# Variants of an antibody Fv against a Microviridae nonstructural protein

The target is a nonstructural protein from unclassified Microviridae.

Target sequence: MKLMVFTVYDSAVGAHLQPFFSRSMGEAIRSFQDACNDPQTNFNKHSMDYTLFLLGTFDDAGGVFDTSPPERVSSALELIIKPDSPRTPAPWDADPKIKIGQR

Starting Fv, numbered sequentially along each chain: VH: EVQLVESGGGLVQPGRSLRLSCTASGFTFSINDLSWVRQAPGKGLEWVAEIFHHKKYSHTEYAESVKGRFTISRDDSKSIVYLQMNSLRTEDTALYYCTRIKYVFDEREFQPTAYFDVWGKGTTVTVSS VL: DIQMTQSPSSVSASVGDRVTITCRASQSISSYLNWYQQKPGKAPKLLIYAASNLQSGVPSRFSGSGSGTDFTLTISSLQPEDFASYFCQQSYSFPNTFGGGTKVEME

Modelled complex:
């Protein structure tokens, strides 16, 4: 069976975290997204720093990796569930942008 | 309250088609993944299909027994998941559950896992001549 | 496809008994195994995910163990509300597959 191989890149450190496996792109993205929306994680607290990458596949029958240049999948910032939009203010008091990853 | 409500079941003849619907409420549908699991009368559970939310990496998976005959789809604007069932067979007779797929990804474990955390009550499909 | 074999298919037990249910995979699935409870006329309910992690709200008398091919669900002291069917399910590879179920019934 072939597993997909992913990492998370930490741009504040300039390094990829330990790679992990998933049986599909969808499960990897959703798992990362759920972690990004957990306020207890560094992915939530520092969401501007983390990006999910696809590295290739691993065949568990043969013990063989088939790798490619890292493919950017999604950033933590893109996956943060934003609160409801603030009520639209009058034009003369434009709202500041809602900070992603806050709280 | 998080809810999944299935509809569209009924009695049909073999070779005919039927479309099931699953209406979701109480959570943000557009970022959640859904699945269909069925249970034949007096039998165990059989996973049927699942659909992922991501637009760019849209993905569907099917059980071999239904591949080519069933199609899972979603309408995020209506918060509905569909199961289009074509070329129905008597062995497709079951109670069909809609489920929500949940994932665990912990920085400490580094291995994501998937499970079905919310289930509807199901809709019955009977295929008989 | 990965086949999941549960045993026993049924067990008769009394309140207070320790009940053990096993699940075997046809190949290694690491720890990618979930356990569900299903009461008659009801939808399944998640008990344990990833072999040993207790779902929120599930009583601590439930526990799971195992990895690779052999997995166990244990109810340390059976309660009246625990008479139900139990299913294992692997999420290691597609298709997802369930065990045949174990019915726990009153002696």

All structures and binding outcomes here are computed predictions, with no measurements behind them.

## Trial 1. H:F110M

The H:F110M substitution is predicted to enhance affinity. (H: and L: mark the binder's heavy and light chains; target residues have no prefix.) In CDR-H3, phenylalanine only grazes Q18 and F20, whereas methionine packs against both, plus V8 and L17, as the pose shifts. Its flexible side chain probably fits this largely hydrophobic patch better. This variant becomes the template.

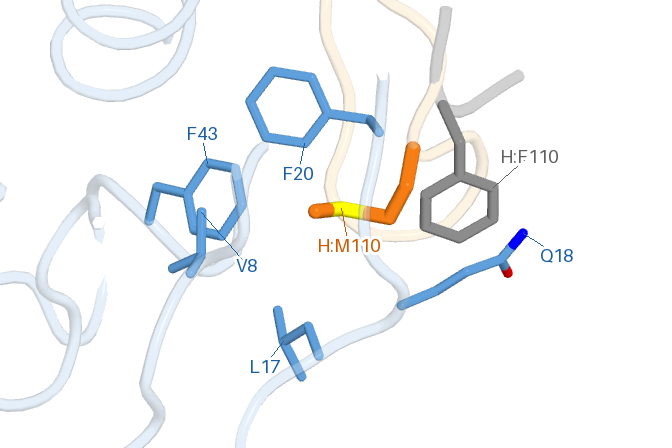
H:F110M near V8, L17, Q18 and F20, with the old side chain gray, the new orange and target residues blue. Dashes in these pictures mark polar contacts in a single prediction; only those that persist from model to model count as bonds in the text.

## Trial 2. H:I31L

If H:I31L is introduced, binding is expected to stay about the same. Both isomers pack against I81 from CDR-H1 and make a backbone hydrogen bond to R30. A new bond from L:Q27 to D60 brings no evident benefit, and the template stands.

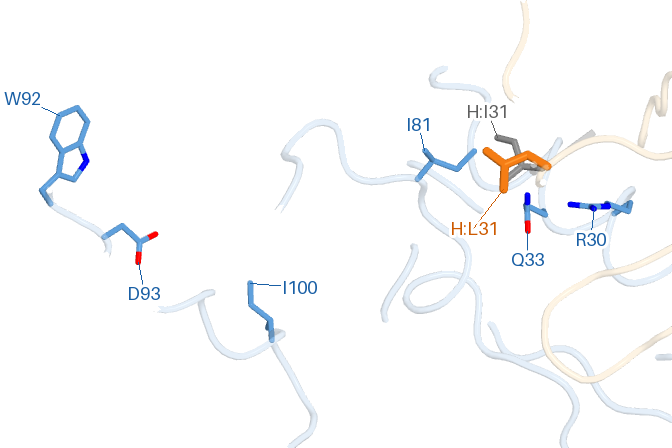
H:I31L beside R30, Q33 and I81.

## Trial 3. H:D33R

The predicted effect of H:D33R is reduced target engagement. The CDR-H1 aspartate packs against R30 and forms a salt bridge with it. Arginine would presumably repel R30, although the variant cannot be placed reliably. Aspartate stays.

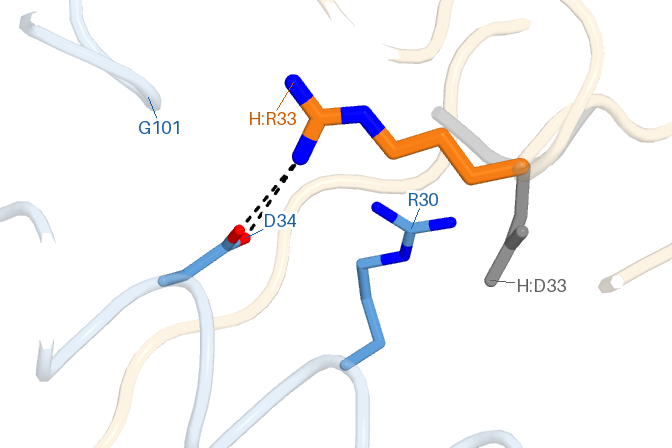
H:D33R with R30 and D34.

## Trial 4. H:F105Y, H:E107G, H:A114Y

With H:F105Y, H:E107G and H:A114Y in CDR-H3, modelled binding is far weaker. In the template, H:F105 packs against F20, S31, A35 and F43, H:E107 lies along T41 to F43, and H:A114 skims R23 and E27. The variant's pose is uncertain, so a buried hydroxyl, lost glutamate contacts and crowding are only possible causes. None of the edits is kept.

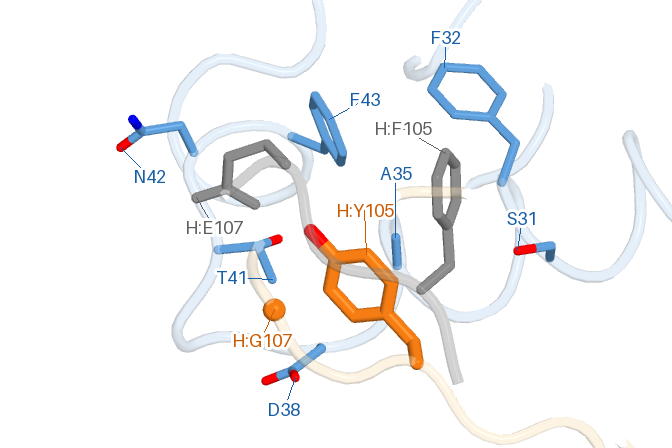
H:F105Y and H:E107G with S31, A35, N42 and F43.

## Trial 5. L:Y92K

After L:Y92K, the binder is predicted to bind tighter. The CDR-L3 tyrosine packs against the target's M1 and L3 and hydrogen-bonds to D60; lysine merely brushes R23. The pose shifts, adding a hydrogen bond from H:Y57 to E71 while H:H54 leaves I29 and H:M110 leaves V8. The gain may come from this rearrangement. The edit joins the template.

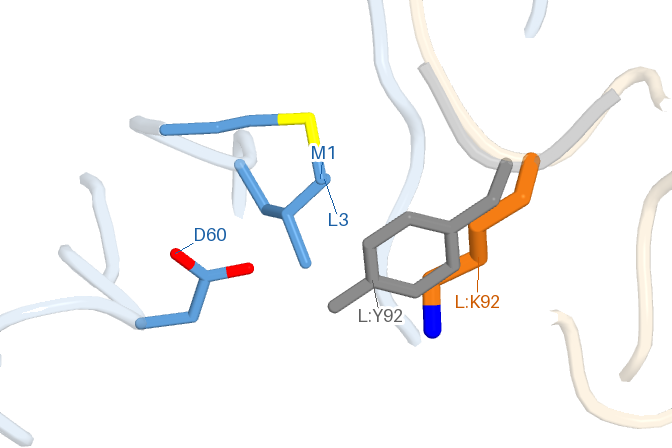
L:Y92K near target residues M1, L3 and D60.

## Trial 6. H:I31N, H:T113H, L:K92Y, L:F94Y

The variant carrying H:I31N, H:T113H, L:K92Y and L:F94Y is computed to be a better binder than the template. H:N31 keeps the I81 contact and adds a backbone hydrogen bond to Q33, while H:H113 stays peripheral. The restored L:Y92 rests on M1, and L:Y94 retains R23 while adding packing and a hydrogen bond with S24. The new polar contacts may help, but no edit is isolated. All four carry forward.

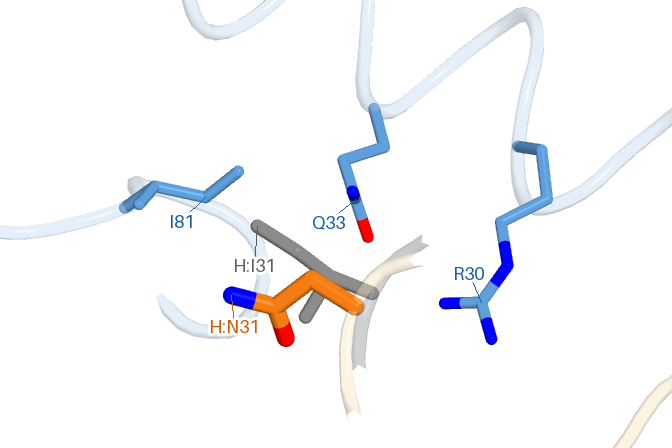
H:I31N beside R30, Q33 and I81.

## Trial 7. H:S30Y, H:N31E, H:V104Q, H:F105W

Together, H:S30Y, H:N31E, H:V104Q and H:F105W reduce predicted affinity. H:Y30 makes only glancing contacts, H:E31 moves its backbone bond from Q33 to R30, and H:Q104 loses valine's light touch on S31 and D34. H:W105 additionally reaches F32, but a salt bridge from H:K102 to D34 disappears, perhaps outweighing that packing. The template is unchanged.

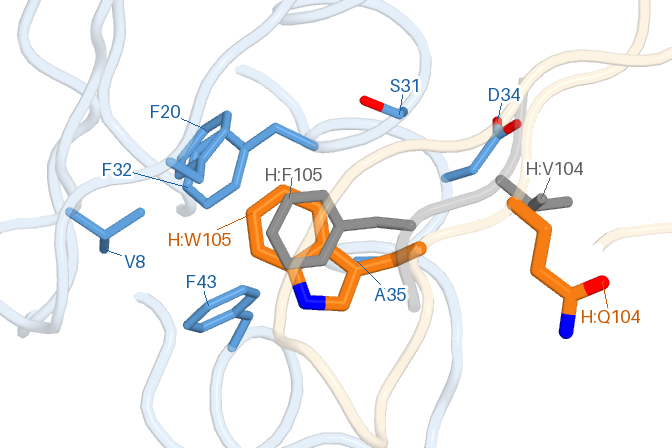
H:F105W and H:V104Q with F20, F32, D34 and F43.

## Trial 8. H:N31P

If H:N31P is introduced, predicted binding remains about the same. Proline exchanges the Q33 and I81 contacts for a backbone bond to R30, and L:S93 loses its bond to R23. The position appears tolerant, and the template keeps asparagine.

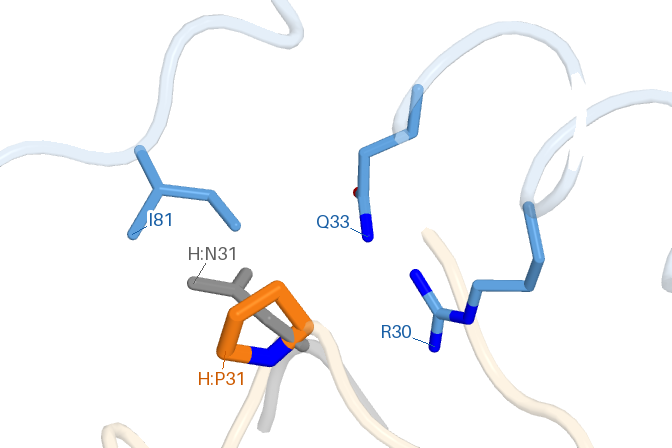
H:N31P beside R30, Q33 and I81.

## Trial 9. H:F105Y, H:A114I, L:Y32F, L:S91R

The combined effect of H:F105Y, H:A114I, L:Y32F and L:S91R is greatly reduced engagement in the model. In a shifted pose, H:Y105 hydrogen-bonds to D34 and abandons F20, A35 and F43. H:I114 packs against E27, and L:F32, like its predecessor, makes no lasting contact. L:R91 pairs with E27 but puts positive charge near R23. Lost aromatic packing and repulsion are plausible causes. The set is dropped.

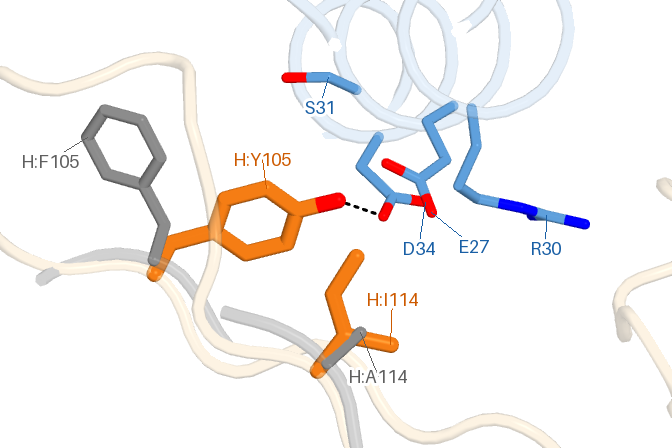
H:F105Y and H:A114I near E27, S31 and D34, with the old binder overlaid on the new pose.

## Trial 10. H:M110Y

With H:M110Y in place, predicted binding is weaker than for the template. Tyrosine trades L17 and F20 for packing and a backbone hydrogen bond with F21, while H:F105 loses F43. As with phenylalanine, a rigid ring seems less suitable here. Methionine stays.

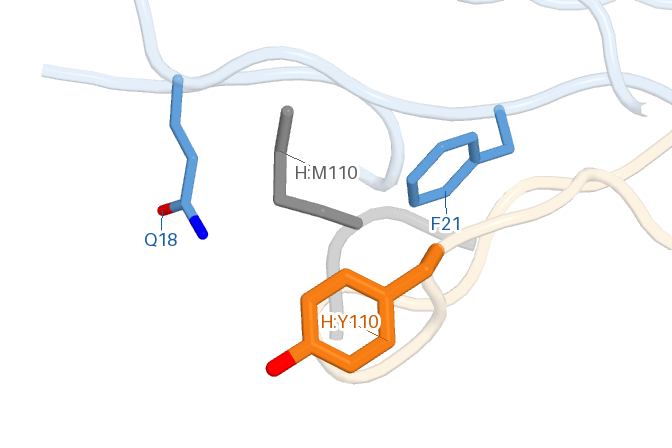
H:M110Y near Q18 and F21, with the old binder overlaid on the new pose.

## Trial 11. H:N32Y

After H:N32Y, the binder is expected to bind more loosely. Either residue scarcely meets R30, but the contacts of H:H53 rearrange, and H:D33 loses its packing and salt bridge with R30. The larger ring may disturb this neighbouring charge pair. The edit is discarded.

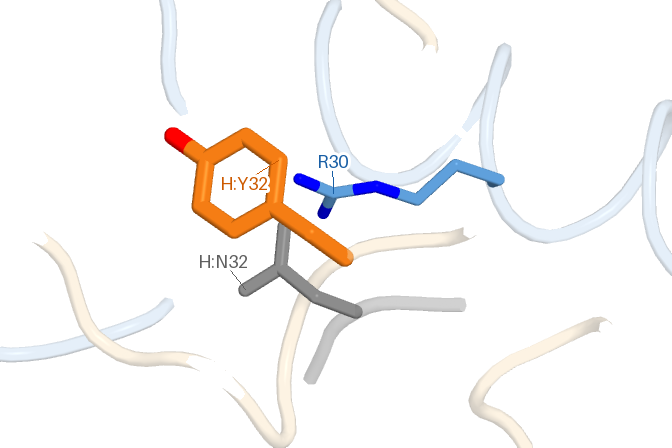
H:N32Y beside R30.

## Trial 12. H:V104Y

The H:V104Y variant is predicted to be a better binder than the template. Tyrosine, like valine, only skirts S31 and D34, and L:S93 loses its backbone bond to R23, so the contacts do not explain the gain. The edit is retained.

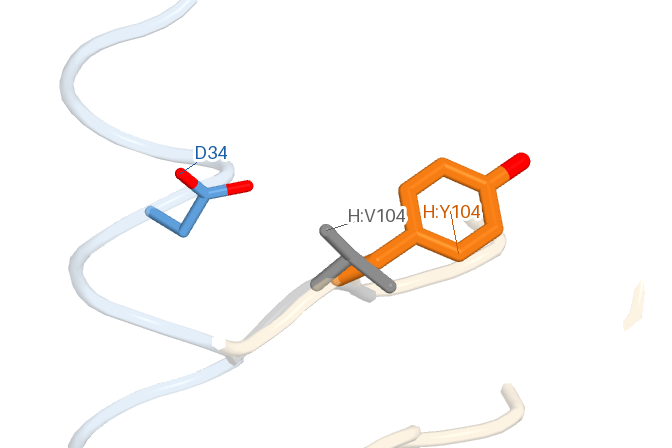
H:V104Y beside D34.

## Trial 13. H:N31G, H:A114S, L:N96D

The H:N31G, H:A114S and L:N96D substitutions together enhance predicted affinity. H:G31 remains marginal, while H:S114 hydrogen-bonds to R23 and E27, which alanine hardly reaches. L:D96 turns a hydrogen bond with R23 into a salt bridge, and L:S93 regains its bond there. This network probably outweighs the loss of H:D33's packing on R30 and L:Y94's bond to S24. All three edits enter the template.

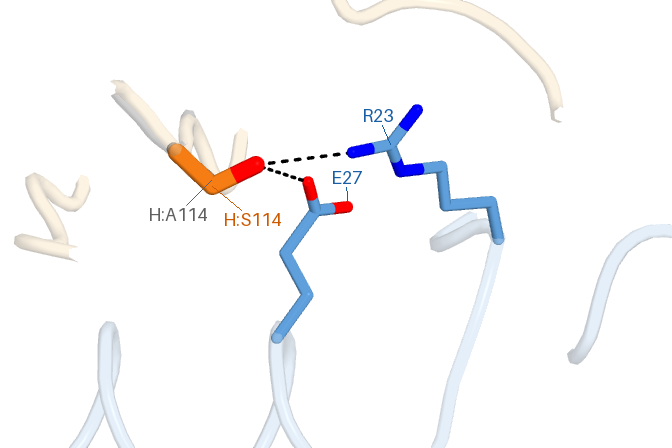
H:A114S with R23 and E27.

## Trial 14. H:P112H

If H:P112H is introduced, binding is predicted to weaken sharply. The CDR-H3 proline nestles against F20, F21, S22 and E27. Histidine adds hydrogen bonds to S22, S31 and the F21 backbone, but H:K56 and H:Y57 lose their bonds to E71, and H:E50 approaches the like-charged E27. The compact proline may seat the wider interface better, and it stays.

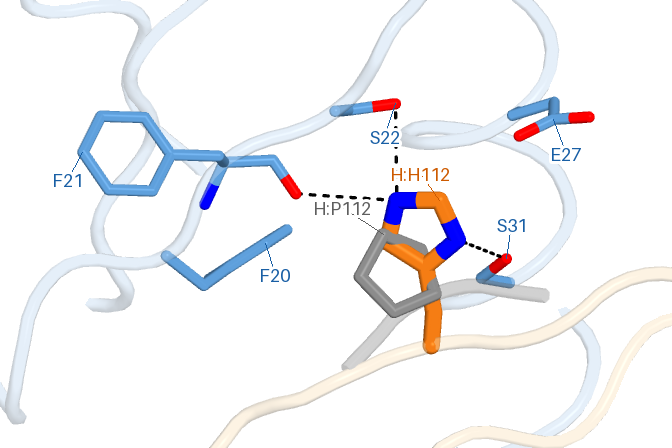
H:P112H among F20, F21, S22, E27 and S31.

## Trial 15. H:G31L, H:F52Q, H:E107H, L:Y92F

With H:G31L, H:F52Q, H:E107H and L:Y92F in place, computed binding is much weaker. H:L31 gains a backbone bond to R30, but in CDR-H2, H:Q52 trades packing on G26, I29 and R30 for a hydrogen bond to S24. H:H107 loses N42, L:F92 loses M1, and H:K56 parts from E71. Lost helix packing may contribute, though the causes cannot be separated. The template stands.

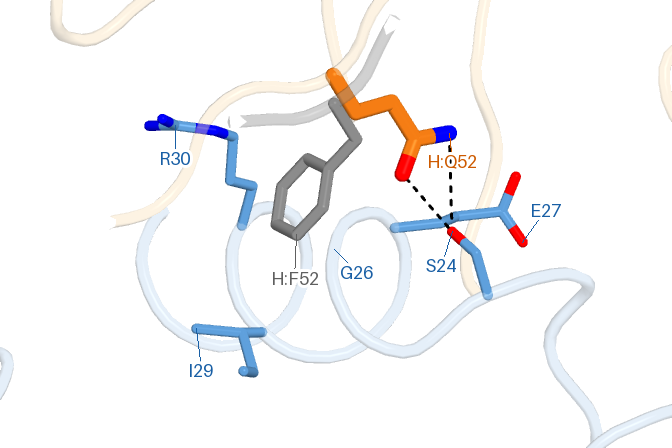
H:F52Q near S24, G26, I29 and R30.

## Trial 16. L:Y92S

After L:Y92S, the binder is expected to bind about as before. Serine only brushes M1 and R23, and H:E107 loses its packing on N42. Tyrosine's packing against M1 therefore seems dispensable. The edit is not adopted.

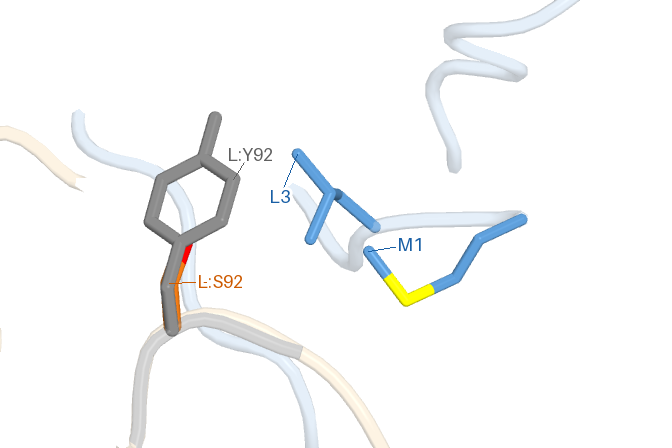
L:Y92S near target residues M1 and L3.

## The final design

The best design is the template from trial 13, predicted to bind far better than the start. It carries H:I31G, H:V104Y, H:F110M, H:T113H, H:A114S, L:F94Y and L:N96D.

Final sequence: VH: EVQLVESGGGLVQPGRSLRLSCTASGFTFSGNDLSWVRQAPGKGLEWVAEIFHHKKYSHTEYAESVKGRFTISRDDSKSIVYLQMNSLRTEDTALYYCTRIKYYFDEREMQPHSYFDVWGKGTTVTVSS VL: DIQMTQSPSSVSASVGDRVTITCRASQSISSYLNWYQQKPGKAPKLLIYAASNLQSGVPSRFSGSGSGTDFTLTISSLQPEDFASYFCQQSYSYPDTFGGGTKVEME

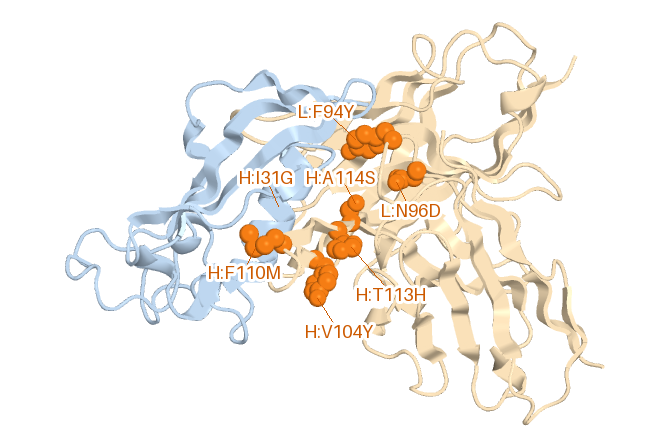
The final complex, with the target pale blue, the binder pale orange and side chains that differ from the start as orange spheres.

## What the target wants

The predictions favor hydrophobic CDR-H3 side chains around F20: flexible methionine at H:110, compact proline at H:112 and probably phenylalanine at H:105, which is varied only alongside other edits. The aromatic H:F52, H:Y57 and H:Y103 cover the helix from M25 to S31, while H:E107 lies along T41 to F43.

They also favor complementary polar partners: H:D33 for R30, H:K56 and H:Y57 for E71, and, on combined evidence, acidic L:D96 and small, hydroxyl-bearing H:S114 for R23. Positions H:31 and L:92 accept varied side chains.

The predictions argue against positive charge facing R30 and possibly R23, aromatic rings at H:32, H:110 or H:112, and new hydrogen bonds that cost established packing or salt bridges.